Nanobody design against a HEPN domain-containing protein

The target is a HEPN domain-containing protein from the TACK group of archaea, and the sequence may be just one domain of it. The site is a mostly helical surface where a hydrophobic patch lies beside charged and polar side chains.

Target sequence: MSNTRKIEEKINAIWEKLMQKFPREKESIELLRYYFSEAIRLFEEGSYEMSFLSAYKIIREPTVVDPRQYISDKREGKPSSFSEIRAVLMHSRRRDIQINPKRIRETKTKLPQYTLEVIERAIKFLEKLTLDEYDSH

Starting nanobody: EVQLQESGGGLVQAGGSLRLSCAASGSISSDVTSGWYRQAPGKQREVVAVILSDGSTYYVDSVKGRFTISRDNAKNTVYLQMNSLKPEDTAVYYCNVNDKDYDGHDEWGKGTLVTVSS

A model of the two together, with the target as the first chain:
């Protein structure tokens, strides 16, 4: 059965609420919707690295708001944040991260889990945007 | 130091069932994502099942409908119920259960061997 059907039903209600709440942000909301749809499609195809990166944009790149002010990239009870995982996948040097072949392999082994986690975080962020106390810039 | 202890493996005939358990010896966050992985001889380790913080589950296609991941937050334990086992399920099974007190929680334990005979 579809791993993503429940997610799709929930997110459709969110898109409707966002379009109603932020009518002047249509293009930004369409971009968020595109990133989310791509994350789901890529996940179902087994393209976990690309799926992770697409969902990651939702929680880190400014569109309707700057998401960094509303949602953390920390993973609860875990040693690595989503930004640290991204850095390993992109082979980006960071002062706080050792990047070596072992770390890359371990990160890729866990990508399906990491991707589901970042998708969950993206949904939480998008839900927060529908609440009355959050406004566009 | 927290150690992950996978248990419940063994030898079973095709069509049989096993229940794997995974508990950490330290404090474990009850609201985090956990997963089961497996490694067959000569293969790379692969994801089998994931349970998210809200209880949503994911399964690799080869085990959908046969395996069930679940979590008992009070016991800090994650389970994998494996039904209708096939010889291709033979592997060492590993879990990932988070512990807020251990920064190296991405390391693997020894796993539990599941052997499914024809």
């Amino acid at each position: 059965m579809s791993n993503t059907r429940k997610i799709e039903e929930k997110i459709n209600a969110i898109w409707e609420k966002l379009m109603q709440k932020f009518p002047r942000e249509k293009e930004s909301i369409e971009l968020l919707r595109y990133y989310f749809s791509e994350a789901i499609r890529l996940f179902e195809e087994g393209s976990y690295e690309m799926s992770f990166l697409s969902a990651y944009k939702i929680i880190r790149e400014p569109t309707v708001v700057d998401p960094r002010q509303y949602i953390s990239d920390k993973r609860e009870g875990k040693p690595s944040s989503f930004s640290e995982i991204r850095a390993v996948l992109m082979h980006s040097r960071r002062r706080d991260i050792q990047i070596n072949p072992k770390r890359i392999r371990e990160t890729k082994t866990k990508l399906p889990q990491y991707t589901l986690e970042v998708i969950e975080r993206a949904i939480k962020f998008l839900e927060k945007l529908t609440l009355d106390e959050y406004d566009s810039h | 130091e927290v150690q992950l202890q996978e248990s419940g493996g063994g030898l079973v005939q095709a069509g049989g069932s096993l229940r794997l358990s995974c508990a950490a010896s330290g404090s474990i966050s009850s609201d985090v994502t956990s997963g089961w992985y497996r490694q067959a001889p000569g293969k790379q380790r692969e994801v089998v099942a994931v349970i998210l913080s809200d209880g949503s589950t994911y399964y690799v296609d080869s085990v959908k409908g046969r395996f069930t991941i679940s979590r008992d937050n009070a016991k800090n334990t994650v389970y994998l119920q494996m039904n209708s086992l096939k010889p291709e399920d033979t592997a060492v099974y590993y879990c990932n259960v988070n512990d807020k007190d251990y920064d190296g929680h991405d390391e693997w334990g020894k796993g539990t061997l599941v052997t499914v005979s024809s």

All structures here are models, and the effects on binding are computed from them rather than measured. Residues are numbered sequentially along each chain, not by an antibody scheme. Each step mutates the template, meaning the best binder so far.

1. Q: What does S34A/T57P/Y58W do to the starting nanobody? A: Predicted affinity increases, and this becomes the template. In CDR2, Trp58 gives up the tyrosine's hydrogen bond to target Tyr48 and its contact with Asn3, but keeps Phe43 and Leu116 and adds Pro112. The larger ring plausibly suits this hydrophobic patch. Binder Pro57 gains a backbone hydrogen bond to target Asn3, while position 34 stays peripheral.

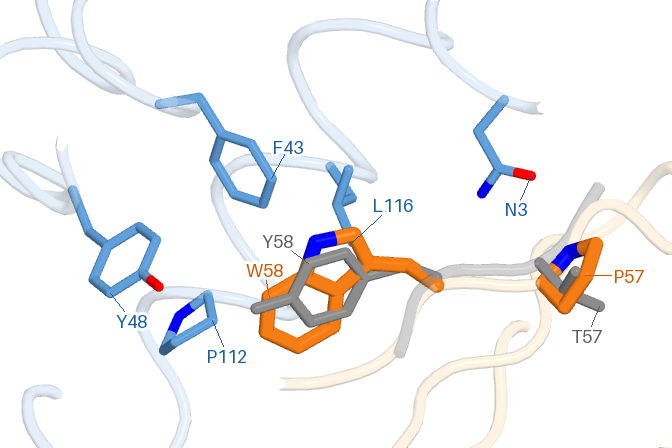
Y58W and T57P near target Asn3, Phe43, Tyr48, Pro112 and Leu116, with old side chains gray, new ones orange and target residues blue. The close-ups each come from a single predicted structure, whose polar contacts are dashed; some don't hold up in repeat predictions, and the text doesn't count them.

2. Q: How does I28L/W58Y/Y102N/D103P fare? A: Predicted affinity is much lower, so the template stays. Binder Tyr58 regains its bond to target Tyr48 but loses Pro112, and the pose shifts. In CDR3, Pro103 now rests on target Gly77 and Asn102 grazes it. Binder position 28 stays off the interface.

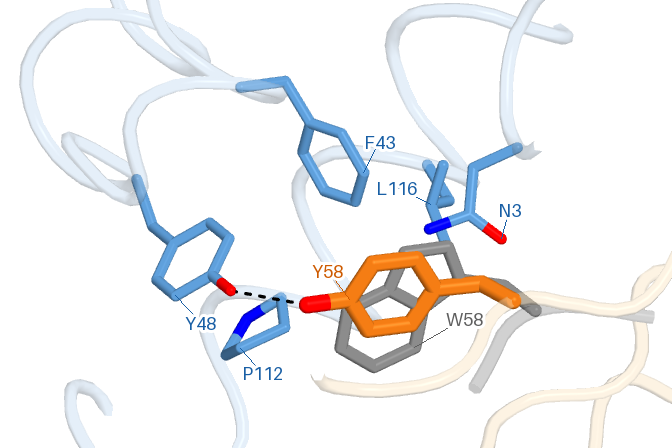
W58Y with target Asn3, Phe43, Tyr48, Pro112 and Leu116.

3. Q: What follows from S53H/D54T/W58Y/D99S? A: Predicted affinity decreases sharply. Binder His53 keeps a hydrogen bond to target Glu120, Thr54 removes a negative charge beside it, and Ser99 makes only faint contacts. However, binder Tyr58 again loses target Pro112, and framework Tyr37 leaves target Lys110. Shared with step 2, W58Y is a likely contributor.

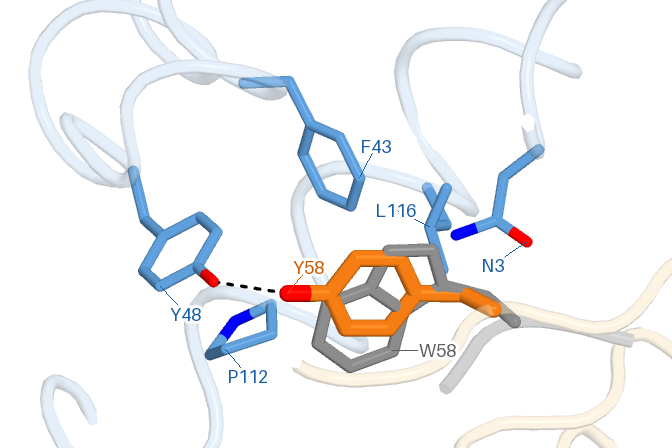
W58Y beside target Phe43, Tyr48, Pro112 and Leu116.

4. Q: What is the effect of T33W/V50N/D101I? A: It is predicted to be strongly deleterious, with no reliable pose to inspect. In the template, Thr33 sits against target Gln113 and Glu117, Val50 against target Gln113 and Leu116, and Asp101 against target Pro79. Tryptophan may be too bulky, or asparagine too polar beside a leucine.

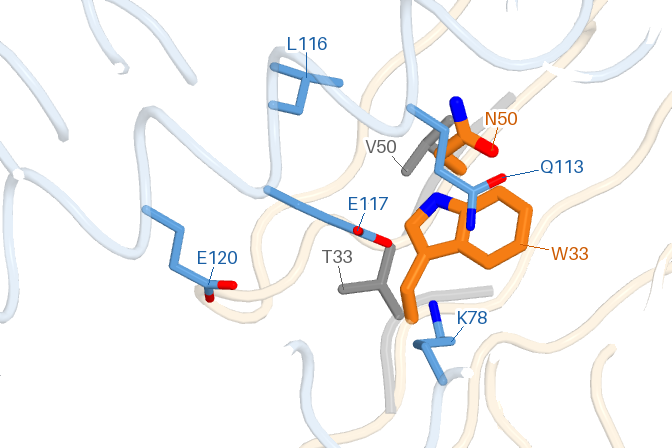
T33W and V50N laid onto the template's pose, near target Gln113, Leu116 and Glu117.

5. Q: What happens with V32G/V50A/D101Q/H105I? A: Predicted affinity is lower, and the pose moves. Binder Gly32 loses target Lys78, Gln101 loses target Pro79, and Ala50 hardly reaches target Leu116. Binder Ile105 only brushes target Lys110 and Tyr114, probably too little to replace the lost packing.

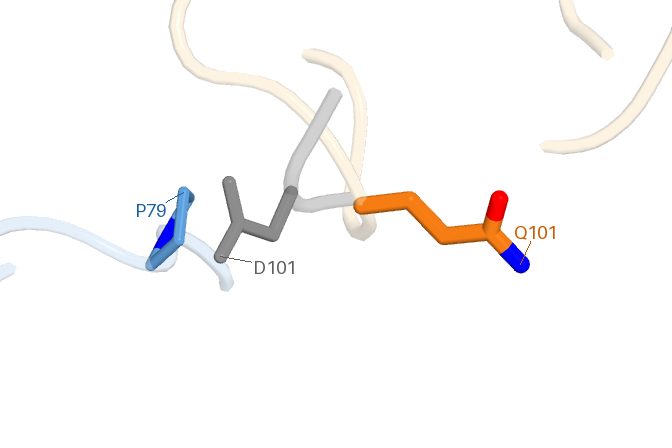
D101Q next to target Pro79.

6. Q: How does V32W/D54S/N98R/K100L compare? A: Predicted affinity is higher, making this the new template. In CDR3, Asn98 lay against target Lys78. In a shifted pose, Arg98 forms a salt bridge with target Glu117, lies on Tyr114 and hydrogen-bonds to Ser81. Binder Ser54 trades a like-charge approach to target Glu120 for a hydrogen bond. Both changes plausibly suit this acidic stretch, though neither is tested alone. Binder Trp32 loses the valine's contact, and Leu100 makes little. Elsewhere, binder Asp31 pairs with target Arg121, and binder Thr33 hydrogen-bonds to target Gln113 and Glu117.

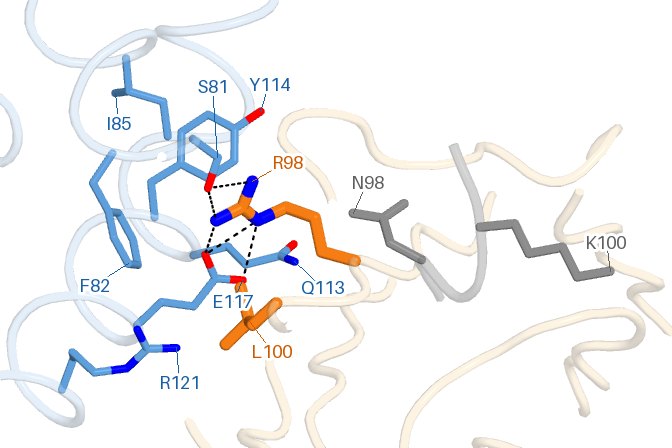
N98R and K100L among target Ser81, Tyr114, Glu117 and Arg121.

7. Q: What does V50Q/R98L/L100F/D106E do? A: Predicted affinity decreases greatly, and the pose is uncertain. Leucine cannot keep binder Arg98's salt bridge, and Gln50 puts a polar group where valine met target Leu116. Lengthening binder Asp106 might also disturb its bonds to target Lys110 and Tyr114.

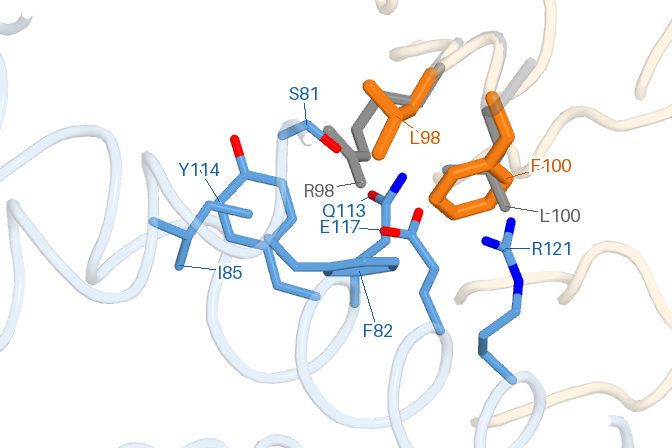
R98L and L100F overlaid on the template's pose, with target Ser81, Tyr114, Glu117 and Arg121.

8. Q: What about L52F/N96D/L100I/D106E? A: This set is predicted to be highly deleterious and yields no dependable pose. In the template, Leu52 of CDR2 fits against target Leu116, Glu117 and Glu120, where phenylalanine might crowd. Binder positions 96 and 100 have little contact to lose, but D106E, shared with step 7, is another suspect.

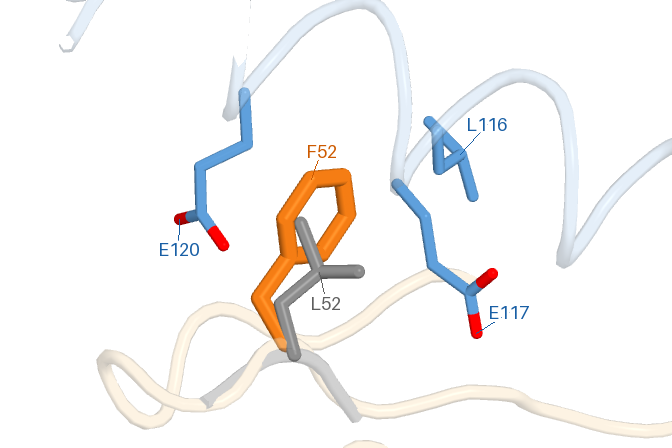
L52F placed on the template's pose, beside target Leu116, Glu117 and Glu120.

9. Q: What comes of P57T/W58Y/R98N/L100K? A: Predicted affinity is far lower with these four starting residues restored. Binder Tyr58 loses target Pro112, and binder Asn98 hydrogen-bonds to target Glu117 without arginine's charge or its reach to Ser81 and Tyr114. Binder Asp31 also loses its salt bridge. New contacts from binder Lys100 to target Lys74 apparently cannot compensate.

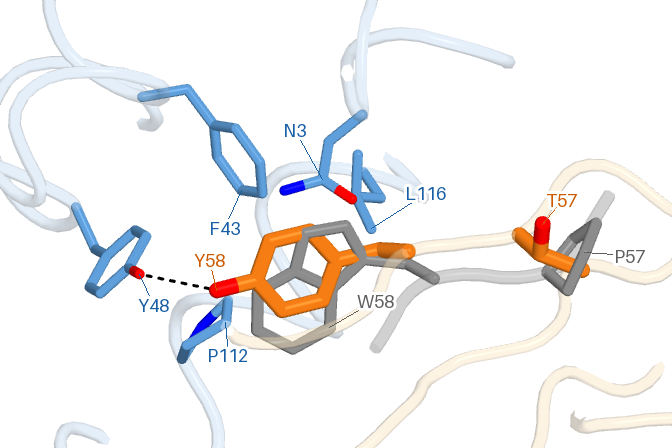
W58Y and P57T with target Asn3, Phe43, Tyr48, Pro112 and Leu116.

10. Q: How does Y102D/D103P/G104A fare? A: It is predicted to be neutral, and the template is kept. These CDR3 positions previously only skimmed the target. Now Asp102 forms a salt bridge with target Arg75, and Pro103 rests on target Arg75, Ser80 and Ser81. Such contacts may add little at the rim, where water competes.

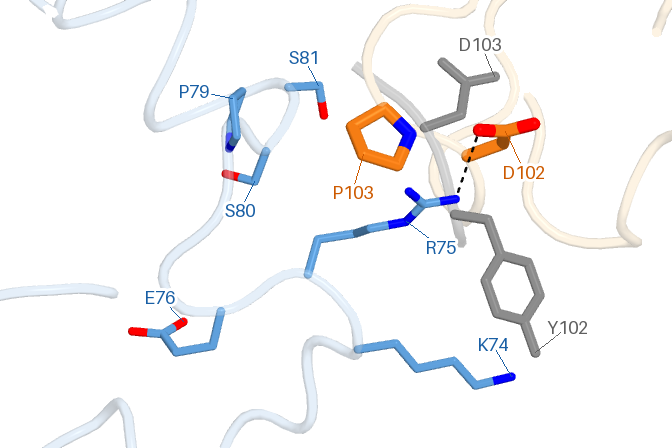
D103P and Y102D near target Lys74, Arg75, Ser80 and Ser81.

11. Q: What is the effect of D31N/Y102D/D103P? A: Predicted affinity is essentially unchanged. In CDR1, Asn31 gives up the salt bridge to target Arg121, while binder Asp102 and Asp101 pair with target Arg75 and Lys74, respectively. The gains and losses may cancel, or all may be minor.

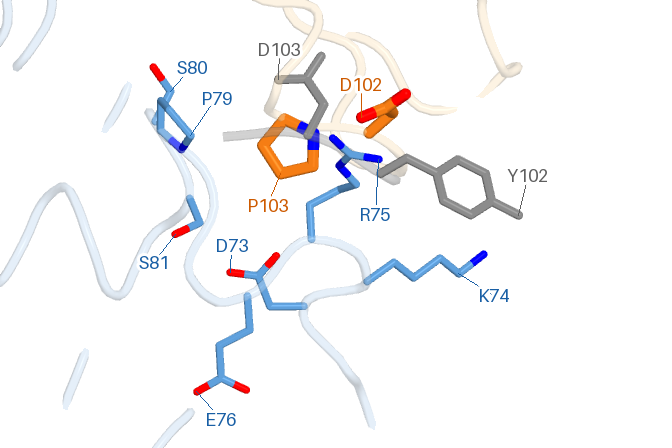
D103P and Y102D alongside target Lys74, Arg75, Ser80 and Ser81.

12. Q: What happens with I28L/D31N/Y102D? A: Predicted affinity stays about level. Binder position 31 again loses its salt bridge, and this time neither Asp102 nor Leu28 holds a lasting contact. That suggests the bridge to target Arg121 is dispensable.

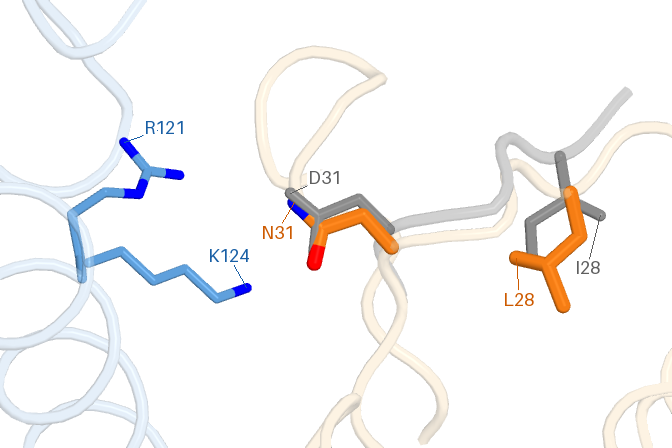
D31N and I28L with target Arg121 and Lys124.

13. Q: How does D31N/D103P/G104A compare? A: These mutations are predicted to be neutral too. Binder Asn31 merely grazes target Arg121, and binder Ala104 brushes target Arg75. Binder Pro103 makes no stable contact, so its earlier packing seems to depend on context.

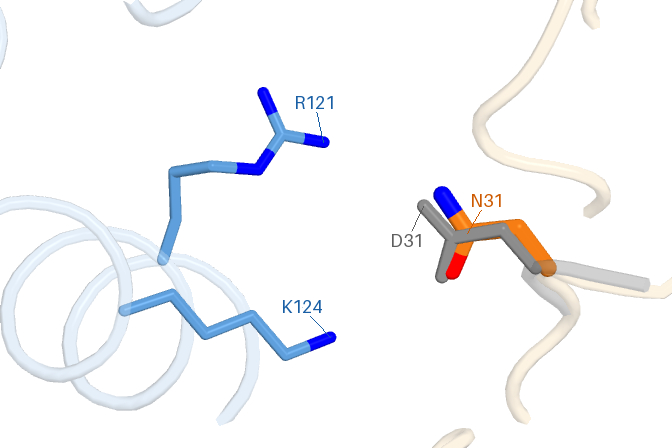
D31N beside target Arg121 and Lys124.

14. Q: What follows from T33M/N96F/L100F/Y102V? A: Predicted affinity decreases steeply, without a trustworthy pose. Methionine lacks the hydroxyl of binder Thr33, which hydrogen-bonds to target Gln113 and Glu117. As in step 4, a larger residue here may not fit, although the two new phenylalanines could also interfere.

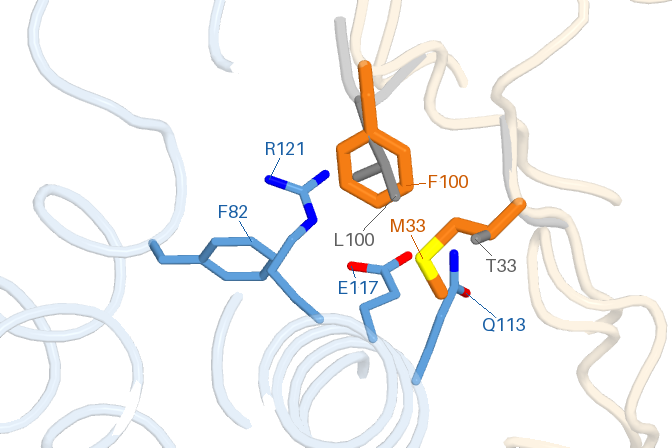
T33M and L100F laid onto the template's pose, near target Phe82, Gln113, Glu117 and Arg121.

15. Q: What does S54N/R98I/D106S do? A: Predicted affinity is lower. Binder Ile98 still touches target Tyr114 but cannot pair with Glu117, and binder Ser106 loses the bonds to target Lys110 and Tyr114. Binder Asn54 holds target Glu120 through a backbone hydrogen bond. The missing charge pairs are a likely cause.

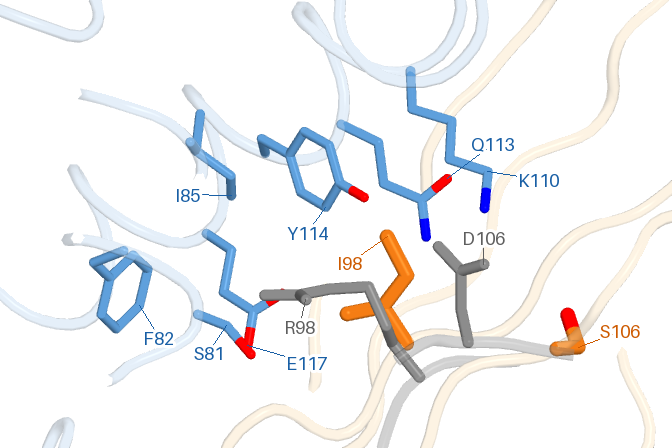
R98I and D106S among target Ser81, Lys110, Tyr114 and Glu117.

16. Q: What comes of D31E/N96D/D103L/G104D? A: The set is predicted to be neutral, so the template stands. Binder Glu31 switches its salt bridge to target Lys124, and binder Leu103 meets target Lys78. Binder Asp96 takes over the bridge to target Lys110 from binder Asp106, suggesting that this lysine accepts a partner from either position.

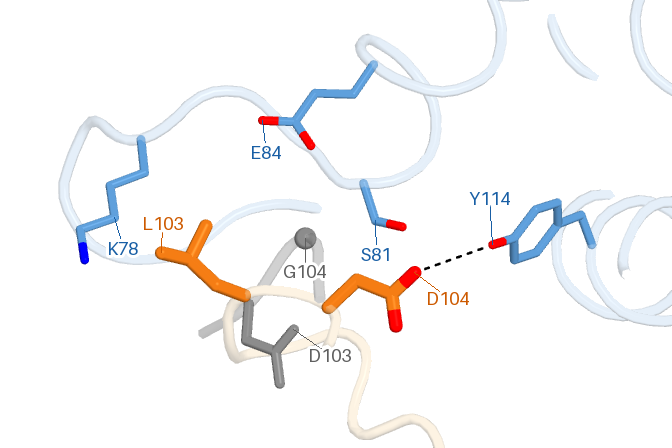
D103L and G104D with target Lys78, Ser81, Glu84 and Tyr114.

The best design comes from step 6 and carries V32W/S34A/D54S/T57P/Y58W/N98R/K100L. Its predicted affinity is much higher than the starting nanobody's, and its interface is modelled with confidence.

Final sequence: EVQLQESGGGLVQAGGSLRLSCAASGSISSDWTAGWYRQAPGKQREVVAVILSSGSPWYVDSVKGRFTISRDNAKNTVYLQMNSLKPEDTAVYYCNVRDLDYDGHDEWGKGTLVTVSS

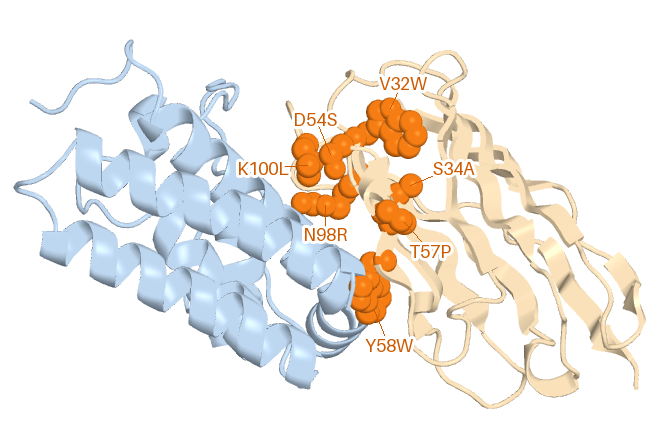
The final complex, with the target pale blue, the binder pale orange and side chains that differ from the start as orange spheres.

The predictions favor hydrophobic cover for target Phe43, Pro112 and Leu116, supplied by binder Trp58 and the medium-sized Val47, Val50 and Leu52. Around it they favor complementary polar groups: binder Arg98 for target Glu117, a small hydroxyl residue at binder position 33 for target Gln113 and Glu117, uncharged binder Ser54 for target Glu120, and an aspartate within reach of target Lys110. Framework Tyr37 and Trp108 add packing and hydrogen bonds.

Because the mutations come in groups, individual roles remain inferences. Still, the predictions argue against returning binder position 58 to tyrosine, replacing Arg98, enlarging residues 33, 52 or 106, or making residue 50 smaller or polar. Binder positions 31 and 102 to 104 tolerate several changes, but extra contacts there bring no predicted gain.